# Substitutions in an antibody Fv modelled against a phage head-tail adaptor

Target, the phage head-tail adaptor from Aneurinibacillus: MAEGTVIQPRYLDVIRDAADAAVAKSLVTINGEQKEFPIYRTLVDGYKIRKYIYIQNDTGHITNAVLLDHTGNQLAIKTHNVQKGTDGFVICFELEIKLEVK

Starting Fv, numbered sequentially along each chain: VH: DVQLQESGPSLVKPSQTLSLTCSVTGDSVARNGWSWIRKFPGNRLEYMGYVDKKGKTHYNPSLKSRISITRDTSKNQYYLDLNSVTTEDTATYYCANLNLFYWGQGTLVTVSA VL: DIVLTQSPATLSVTPGNSVSLSCRASQSIEEEFHWYQQKSHESPRLLIKYADELASGIPSRFRGRGRGTRFRLSINSVETEDFGMYFCQQLYLLPETFGGGTKLEIK

Co-folded model of the target and the binder:
Amino acid sequence: MAEGTVIQPRYLDVIRDAADAAVAKSLVTINGEQKEFPIYRTLVDGYKIRKYIYIQNDTGHITNAVLLDHTGNQLAIKTHNVQKGTDGFVICFELEIKLEVK
Amino acid sequence: DVQLQESGPSLVKPSQTLSLTCSVTGDSVARNGWSWIRKFPGNRLEYMGYVDKKGKTHYNPSLKSRISITRDTSKNQYYLDLNSVTTEDTATYYCANLNLFYWGQGTLVTVSA
Amino acid sequence: DIVLTQSPATLSVTPGNSVSLSCRASQSIEEEFHWYQQKSHESPRLLIKYADELASGIPSRFRGRGRGTRFRLSINSVETEDFGMYFCQQLYLLPETFGGGTKLEIK
């Protein structure tokens, strides 16, 4: 028999759900100024989570986006270099949940 | 193992409300988001809208105030109401999950006098 | 709304040959893009998710490519079961929109 820890699907499910619930909002830098945006939608595919942020009316240079937890701590950071015009713009954070045993 | 099944009338008269039910098995309606899509004669698909797991809705602006998507989590069902229909609303109606990975069988609804 | 333009409208092919279908978006949608197959009297079937990821249960003869505004679906060595309608779909902005379809038919 192989020795060692075997991760059960339930453990990954719990971790995925916790990771999803941790995200409260986003902070996007536009023209050098940070602005808060709600999470537009979340799509889940197995252990991949996609958090979408929609910027509809703002225009200008988007350089940074950050996911925040409910107390304002940074969870994920994504750099951009996009000059946004009048079309809507979507930022997607794709996160994959993995658990490794050492 | 998610399965979706549309049900409702196959014929609706102009000016009436088209009402459809989607029954979901293999998943909880309360835990996910759910969509309605329709296919017109001539194979044009139109995304109609969705309800998310928090119960918030988003509708295609082309349908404006005519559309309502609701759910009943105790029955594990969600619903489409489309008001003031015309013959141009004749289509096959599909329910689907939010990311459109799982689709129902589709139900043809004809709008005519 | 984001417009997806599929070409060609109809593609005739002899089984065993390979084909490529195009879908073009009216603005960049990055990889927020899916391909579906729909046969007569059936619901749409997901083939390719996020431009290039093969959906569960789909044969490896299907391949998706693209990012931004130009997307292609390739079918290597078409089989008789592959005839039907093919639709592209964007999920970059709501409302999600679909292409007008490509009919794949036997030559």

All structures and outcomes below were computed, and none was measured experimentally.

## Light-chain Y50L

In the starting design, light-chain Y50 in CDR-L2 lay against target R50 and hydrogen-bonded to it. Leucine was predicted to be deleterious. It held no stable contact, and light-chain E32 stopped resting against target Y52. An aliphatic side chain probably could not replace the flat ring and hydroxyl beside the arginine.

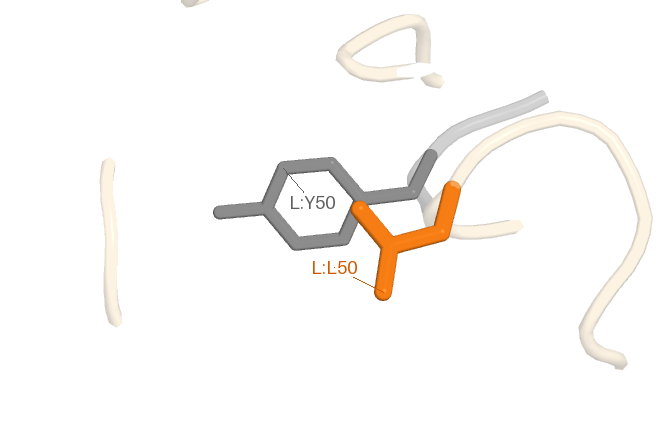
Light-chain Y50L, with the old binder overlaid on the new pose, the old side chain gray and the new one orange; target residues, blue in other close-ups, are too distant to draw. Throughout, dashed lines are the polar contacts of just the one model drawn; some don't hold up in repeat predictions, and the text doesn't count them.

## Light-chain L93I

Light-chain L93 in CDR-L3 touched target Y54, G88 and V90. Its replacement by isoleucine was computed to be favorable, and this became the best design so far. I93 kept Y54 and G88 but not V90. Its earlier branching may have suited the loop conformation, although the contacts alone did not explain the gain.

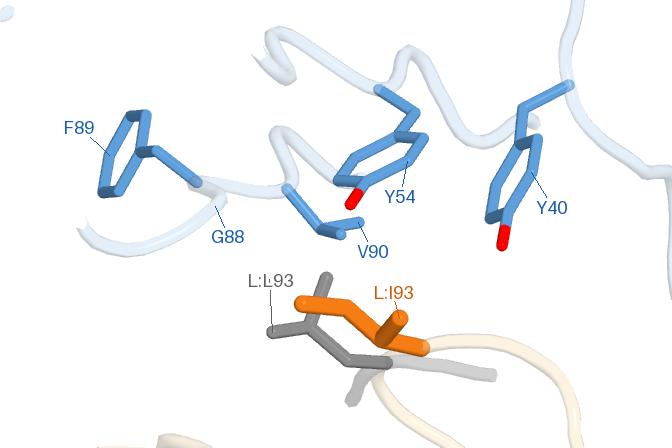
Light-chain L93I with target Y40, Y54, G88, F89 and V90.

## Light-chain E96Y

Light-chain E96 in CDR-L3 formed a salt bridge with target R41. Against the best design so far, tyrosine was predicted to be strongly deleterious. It still touched and hydrogen-bonded to R41, but the pose shifted. Heavy-chain R31 and N32 reached target V44, with R31 also near the like-charged target R16, while heavy-chain L98 and F101 left target L43 and D45. Light-chain E32 lost its hydrogen bond to target Y52. Both the missing charge and the added bulk may have contributed.

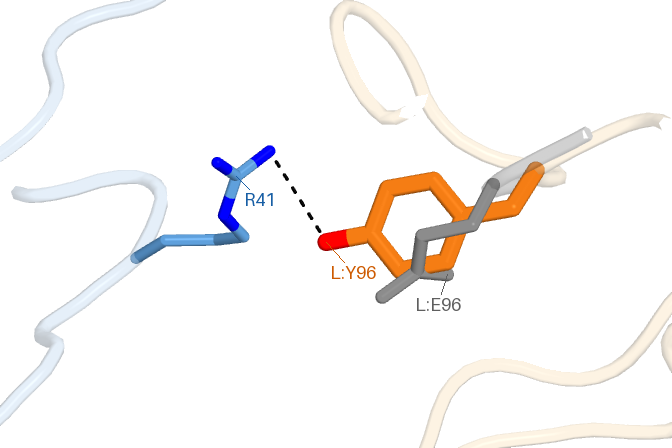
Light-chain E96Y with target R41.

## Light-chain Y50K

Lysine was placed at light-chain Y50, the hydrogen-bonding partner of target R50. The result was computed to be highly unfavorable, and the complex could not be modelled with confidence. Like leucine, lysine lacked the ring and hydroxyl, and its positive charge may also have repelled the arginine.

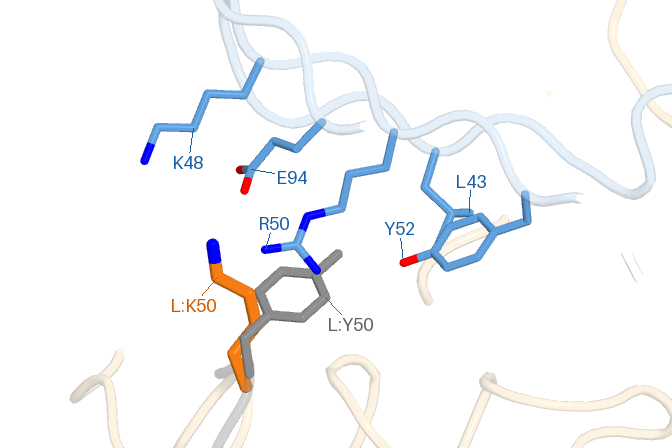
Light-chain Y50K with target L43, K48, R50, Y52 and E94.

## Light-chain Y92W

Light-chain Y92 in CDR-L3 rested against target F89 and V90 and hydrogen-bonded to the V90 backbone. A large deleterious effect was predicted for tryptophan. W92 touched target Y52, V90 and C92 without that bond, and light-chain Q27 and I93 lost their contacts with the target D87–G88 loop. Light-chain E32 gained a salt bridge with target R50, but light-chain E31 approached the like-charged target E94. The larger ring apparently could not take up the tyrosine's position.

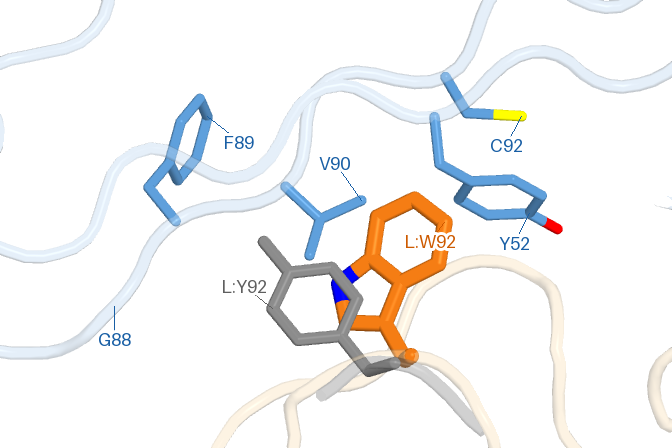
Light-chain Y92W with target Y52, G88, F89, V90 and C92.

## Light-chain I93P

Light-chain I93, which contacted target Y54 and G88, was changed to proline. This was computed to be very unfavorable, and no reliable binding mode emerged. Proline restricts the backbone and lacks an amide hydrogen, so it may have distorted CDR-L3.

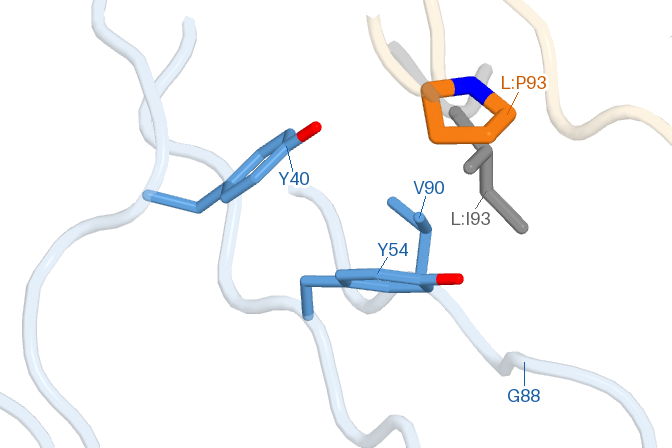
Light-chain I93P with target Y40, Y54, G88 and V90.

## Light-chain L94F

Light-chain L94 in CDR-L3 touched target Y40 and R41, and its backbone hydrogen-bonded to Y40. Phenylalanine was predicted to be neutral and was not retained. The backbone bond survived without the side-chain packing, and heavy-chain N99 gained contact with target L43. The main chain probably mattered more here than the side chain.

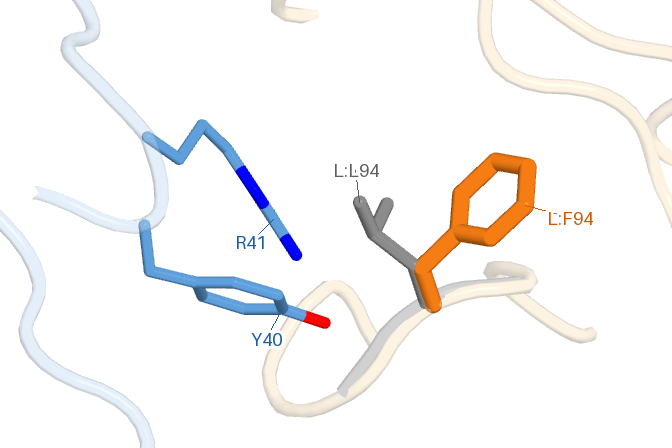
Light-chain L94F with target Y40 and R41.

## Light-chain L91T

The backbone of light-chain L91 in CDR-L3 hydrogen-bonded to target R41. With threonine, the computed outcome was essentially unchanged, so leucine stayed. T91 made the same bond, as expected for an interaction that did not use the side chain.

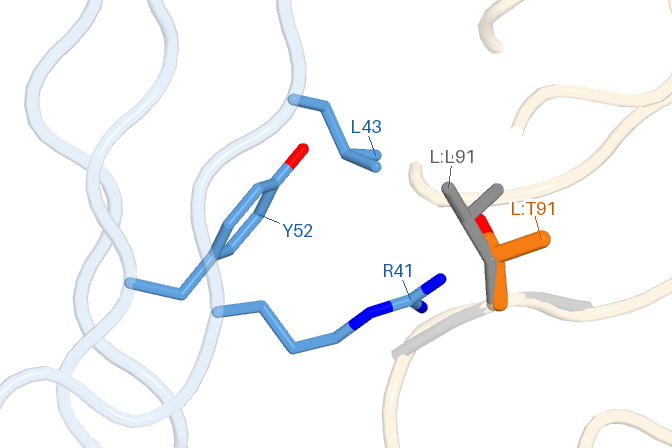
Light-chain L91T with target R41, L43 and Y52.

## Heavy-chain L98D

Heavy-chain L98 in CDR-H3 lay against target L43. Aspartate was predicted to be beneficial and joined light-chain L93I in the best design so far. D98 still touched L43, and its backbone hydrogen-bonded to target R41, while light-chain L91 lost its own bond to that residue. Extra negative charge near the arginine may have helped, although no new salt bridge appeared.

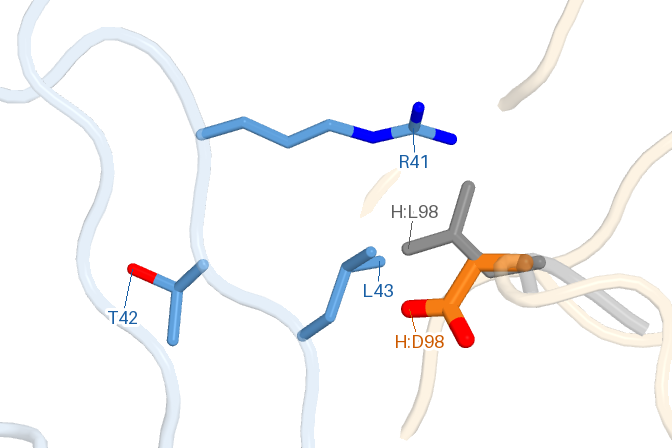
Heavy-chain L98D with target R41, T42 and L43.

## Light-chain Y92L

Leucine replaced light-chain Y92, which contacted target F89 and both the side chain and backbone of V90. The substitution was computed to be strongly unfavorable. L92 only grazed V90, light-chain Q27 left target D87 and G88, and light-chain L94 lost its bond to target Y40. Light-chain E53 also neared the like-charged target E94. Hydrophobicity alone seemed insufficient at this position.

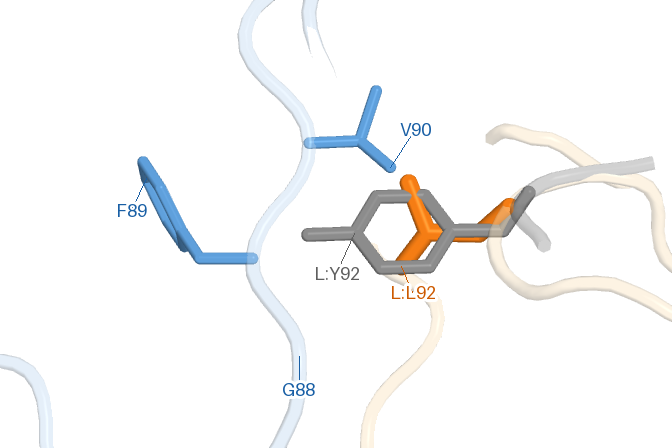
Light-chain Y92L with target G88, F89 and V90.

## Light-chain E32D

Light-chain E32 in CDR-L1 touched target Y52 and hydrogen-bonded to it. Shortening it to aspartate was predicted to be neutral, and glutamate was kept. D32 preserved both interactions, suggesting that either carboxylate could reach the tyrosine.

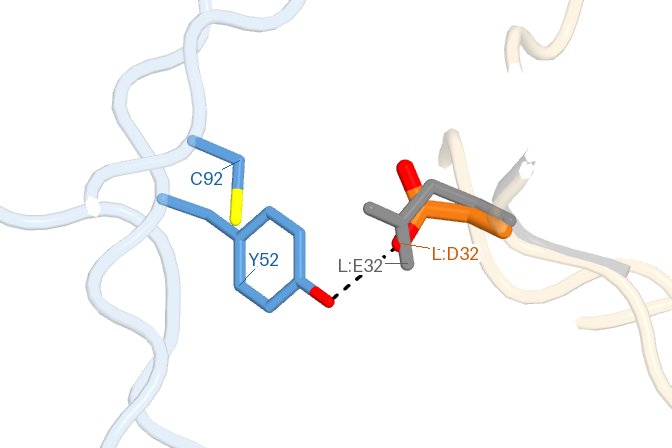
Light-chain E32D with target Y52 and C92.

## Light-chain I93V

Valine was substituted for light-chain I93, the neighbor of target Y54 and G88. The change was computed to be unfavorable. V93 touched only Y54. Since valine branches like isoleucine but is one carbon shorter, reach toward G88 probably mattered alongside shape.

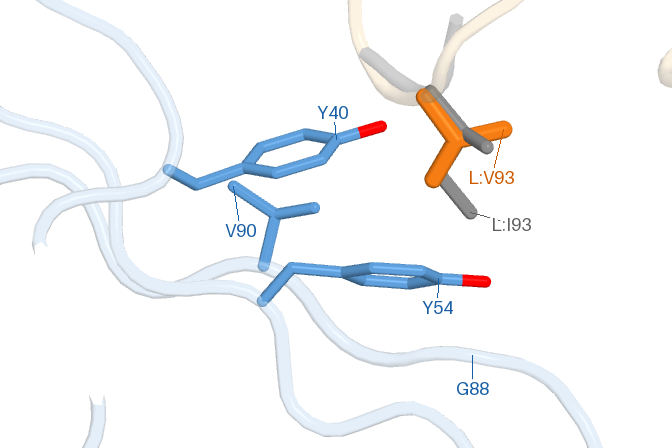
Light-chain I93V with target Y40, Y54, G88 and V90.

## Light-chain Y92Q

Light-chain Y92, with its ring against target F89 and V90 and its bond to the V90 backbone, was changed to glutamine. The prediction was markedly deleterious. Q92 touched target Y52 and V90 without that bond, and light-chain Q27 and I93 left the target D87–G88 loop. New contacts from light-chain E31 to target R50, Y52 and C92 did not compensate. A flexible polar group apparently could not reproduce the geometry of a hydroxyl on a rigid ring.

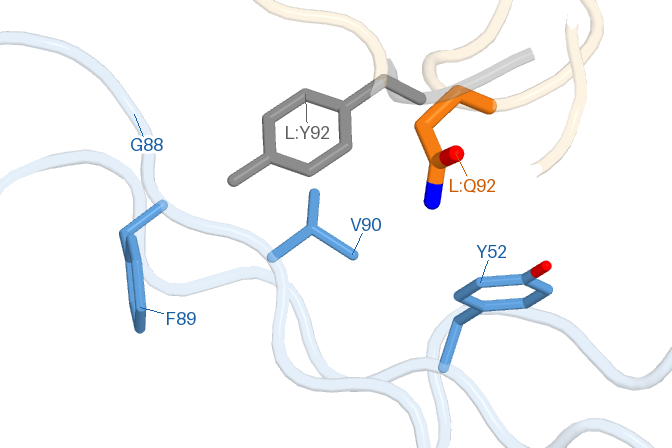
Light-chain Y92Q with target Y52, G88, F89 and V90.

## Heavy-chain N99L

Heavy-chain N99 in CDR-H3 touched target L43 and hydrogen-bonded to the target V44 backbone. Leucine was predicted to be neutral and was not carried forward. It lay against target L43 and D45, and the added packing may have offset the lost hydrogen bond.

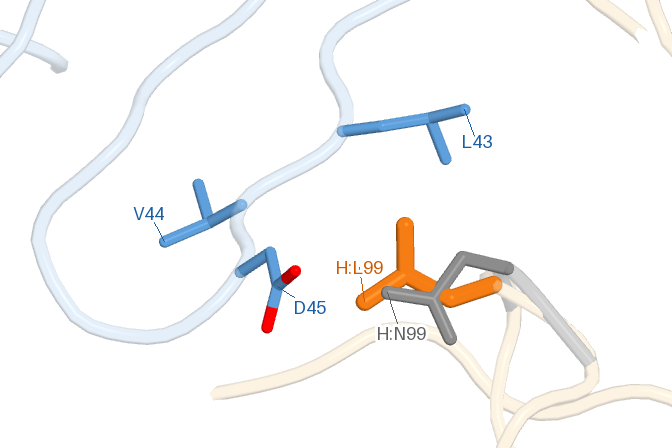
Heavy-chain N99L with target L43, V44 and D45.

## Light-chain Y92I

Isoleucine took the place of light-chain Y92 beside target F89 and V90. It was computed to be highly unfavorable. I92 touched target R41, Y52 and V90 but made no bond to the V90 backbone. Light-chain L91 gained contacts with target R41 and L43, while light-chain I93 lost target G88. The missing backbone bond and F89 contact, common to all these tyrosine replacements, offered the likeliest explanation.

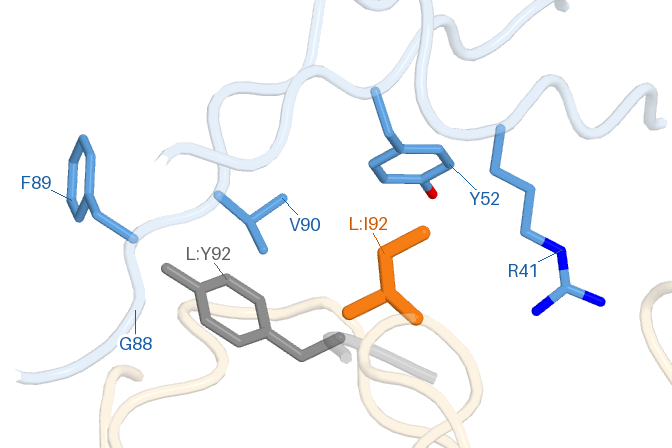
Light-chain Y92I with target R41, Y52, G88, F89 and V90.

## Light-chain E30Q

Light-chain E30 in CDR-L1 made only marginal contact with target F89 and V90. Glutamine was predicted to be neutral, leaving the best design so far unchanged. Its amide can donate a hydrogen bond, and Q30 did bond to the V90 backbone. The contacts did not reveal why this brought no gain.

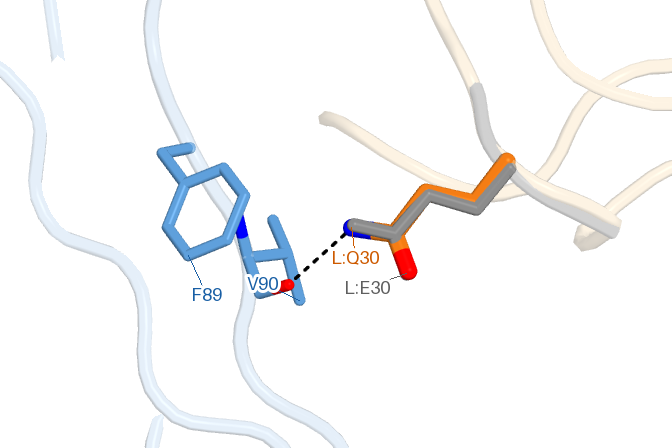
Light-chain E30Q with target F89 and V90.

## Heavy-chain R31D

Heavy-chain R31 in CDR-H1 sat near the like-charged target R16. Reversing its charge with aspartate was computed to make little difference, so arginine remained. D31 had no persistent target contact. The target helix here carries both charges, so it may have favored neither sign.

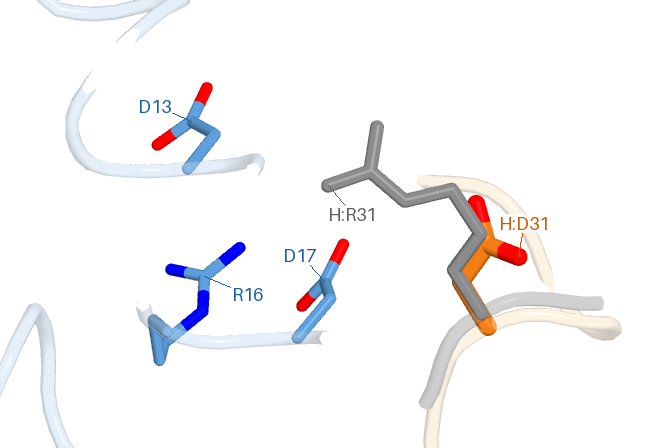
Heavy-chain R31D with target D13, R16 and D17.

## Light-chain E96D

Light-chain E96, salt-bridged to target R41, was shortened to aspartate. This was predicted to be beneficial and was retained. The salt bridge persisted, light-chain L94 gained contact with R41, and the backbone bond to R41 passed from heavy-chain D98 back to light-chain L91. The shorter acid may have seated the arginine better against CDR-L3.

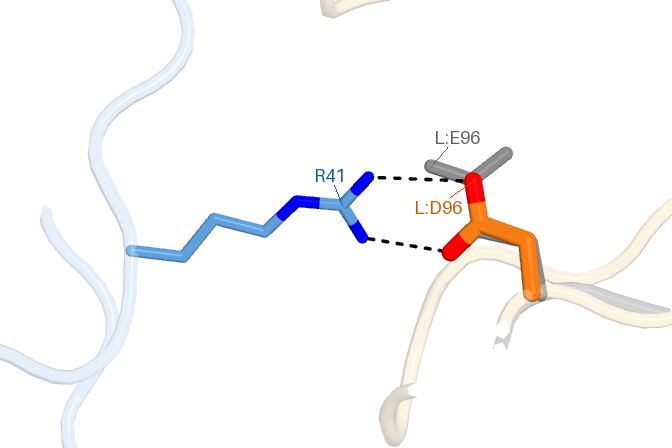
Light-chain E96D with target R41.

## Final design and the preferences of the target

The best design overall combined heavy-chain L98D with light-chain L93I+E96D. Together, these substitutions were computed to be strongly favorable relative to the start, and the interface was modelled with confidence.

Final Fv: VH: DVQLQESGPSLVKPSQTLSLTCSVTGDSVARNGWSWIRKFPGNRLEYMGYVDKKGKTHYNPSLKSRISITRDTSKNQYYLDLNSVTTEDTATYYCANDNLFYWGQGTLVTVSA VL: DIVLTQSPATLSVTPGNSVSLSCRASQSIEEEFHWYQQKSHESPRLLIKYADELASGIPSRFRGRGRGTRFRLSINSVETEDFGMYFCQQLYILPDTFGGGTKLEIK

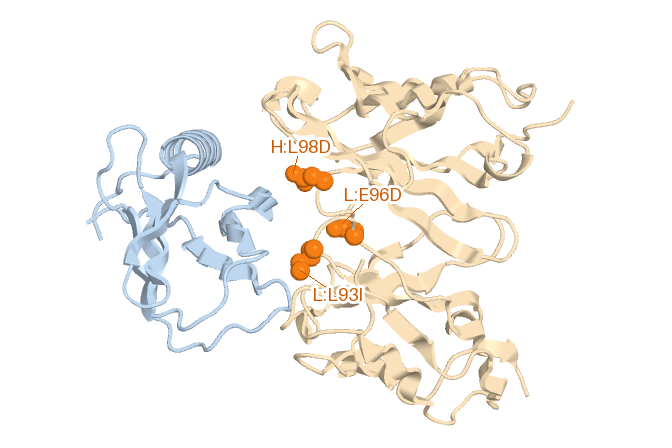
The final complex, with the target pale blue, the binder pale orange and the side chains that differ from the start shown as orange spheres.

The predictions favored tyrosine at light-chain 92, bonded to the target V90 backbone, and at light-chain 50, against target R50. Light-chain 93 did best with isoleucine, reaching target Y54 and G88. Around target R41, the preference was for short acids: aspartate at light-chain 96 for the salt bridge, and at heavy-chain 98 beside target L43.

Either acid at light-chain 32 suited target Y52. Light-chain 91 and 94 bonded to target R41 and Y40 through their backbones and tolerated the side chains tested, as did light-chain 30 and heavy-chain 31 and 99. Salt bridges from heavy-chain K53 to target D20 and from light-chain K49 to target D45 also supported the modelled interface, as did contacts from heavy-chain F101 and light-chain Q27, but these positions were never varied.

The predictions argued against replacing tyrosine at light-chain 50 or 92, against proline or valine at light-chain 93, and against a bulky, uncharged ring at light-chain 96.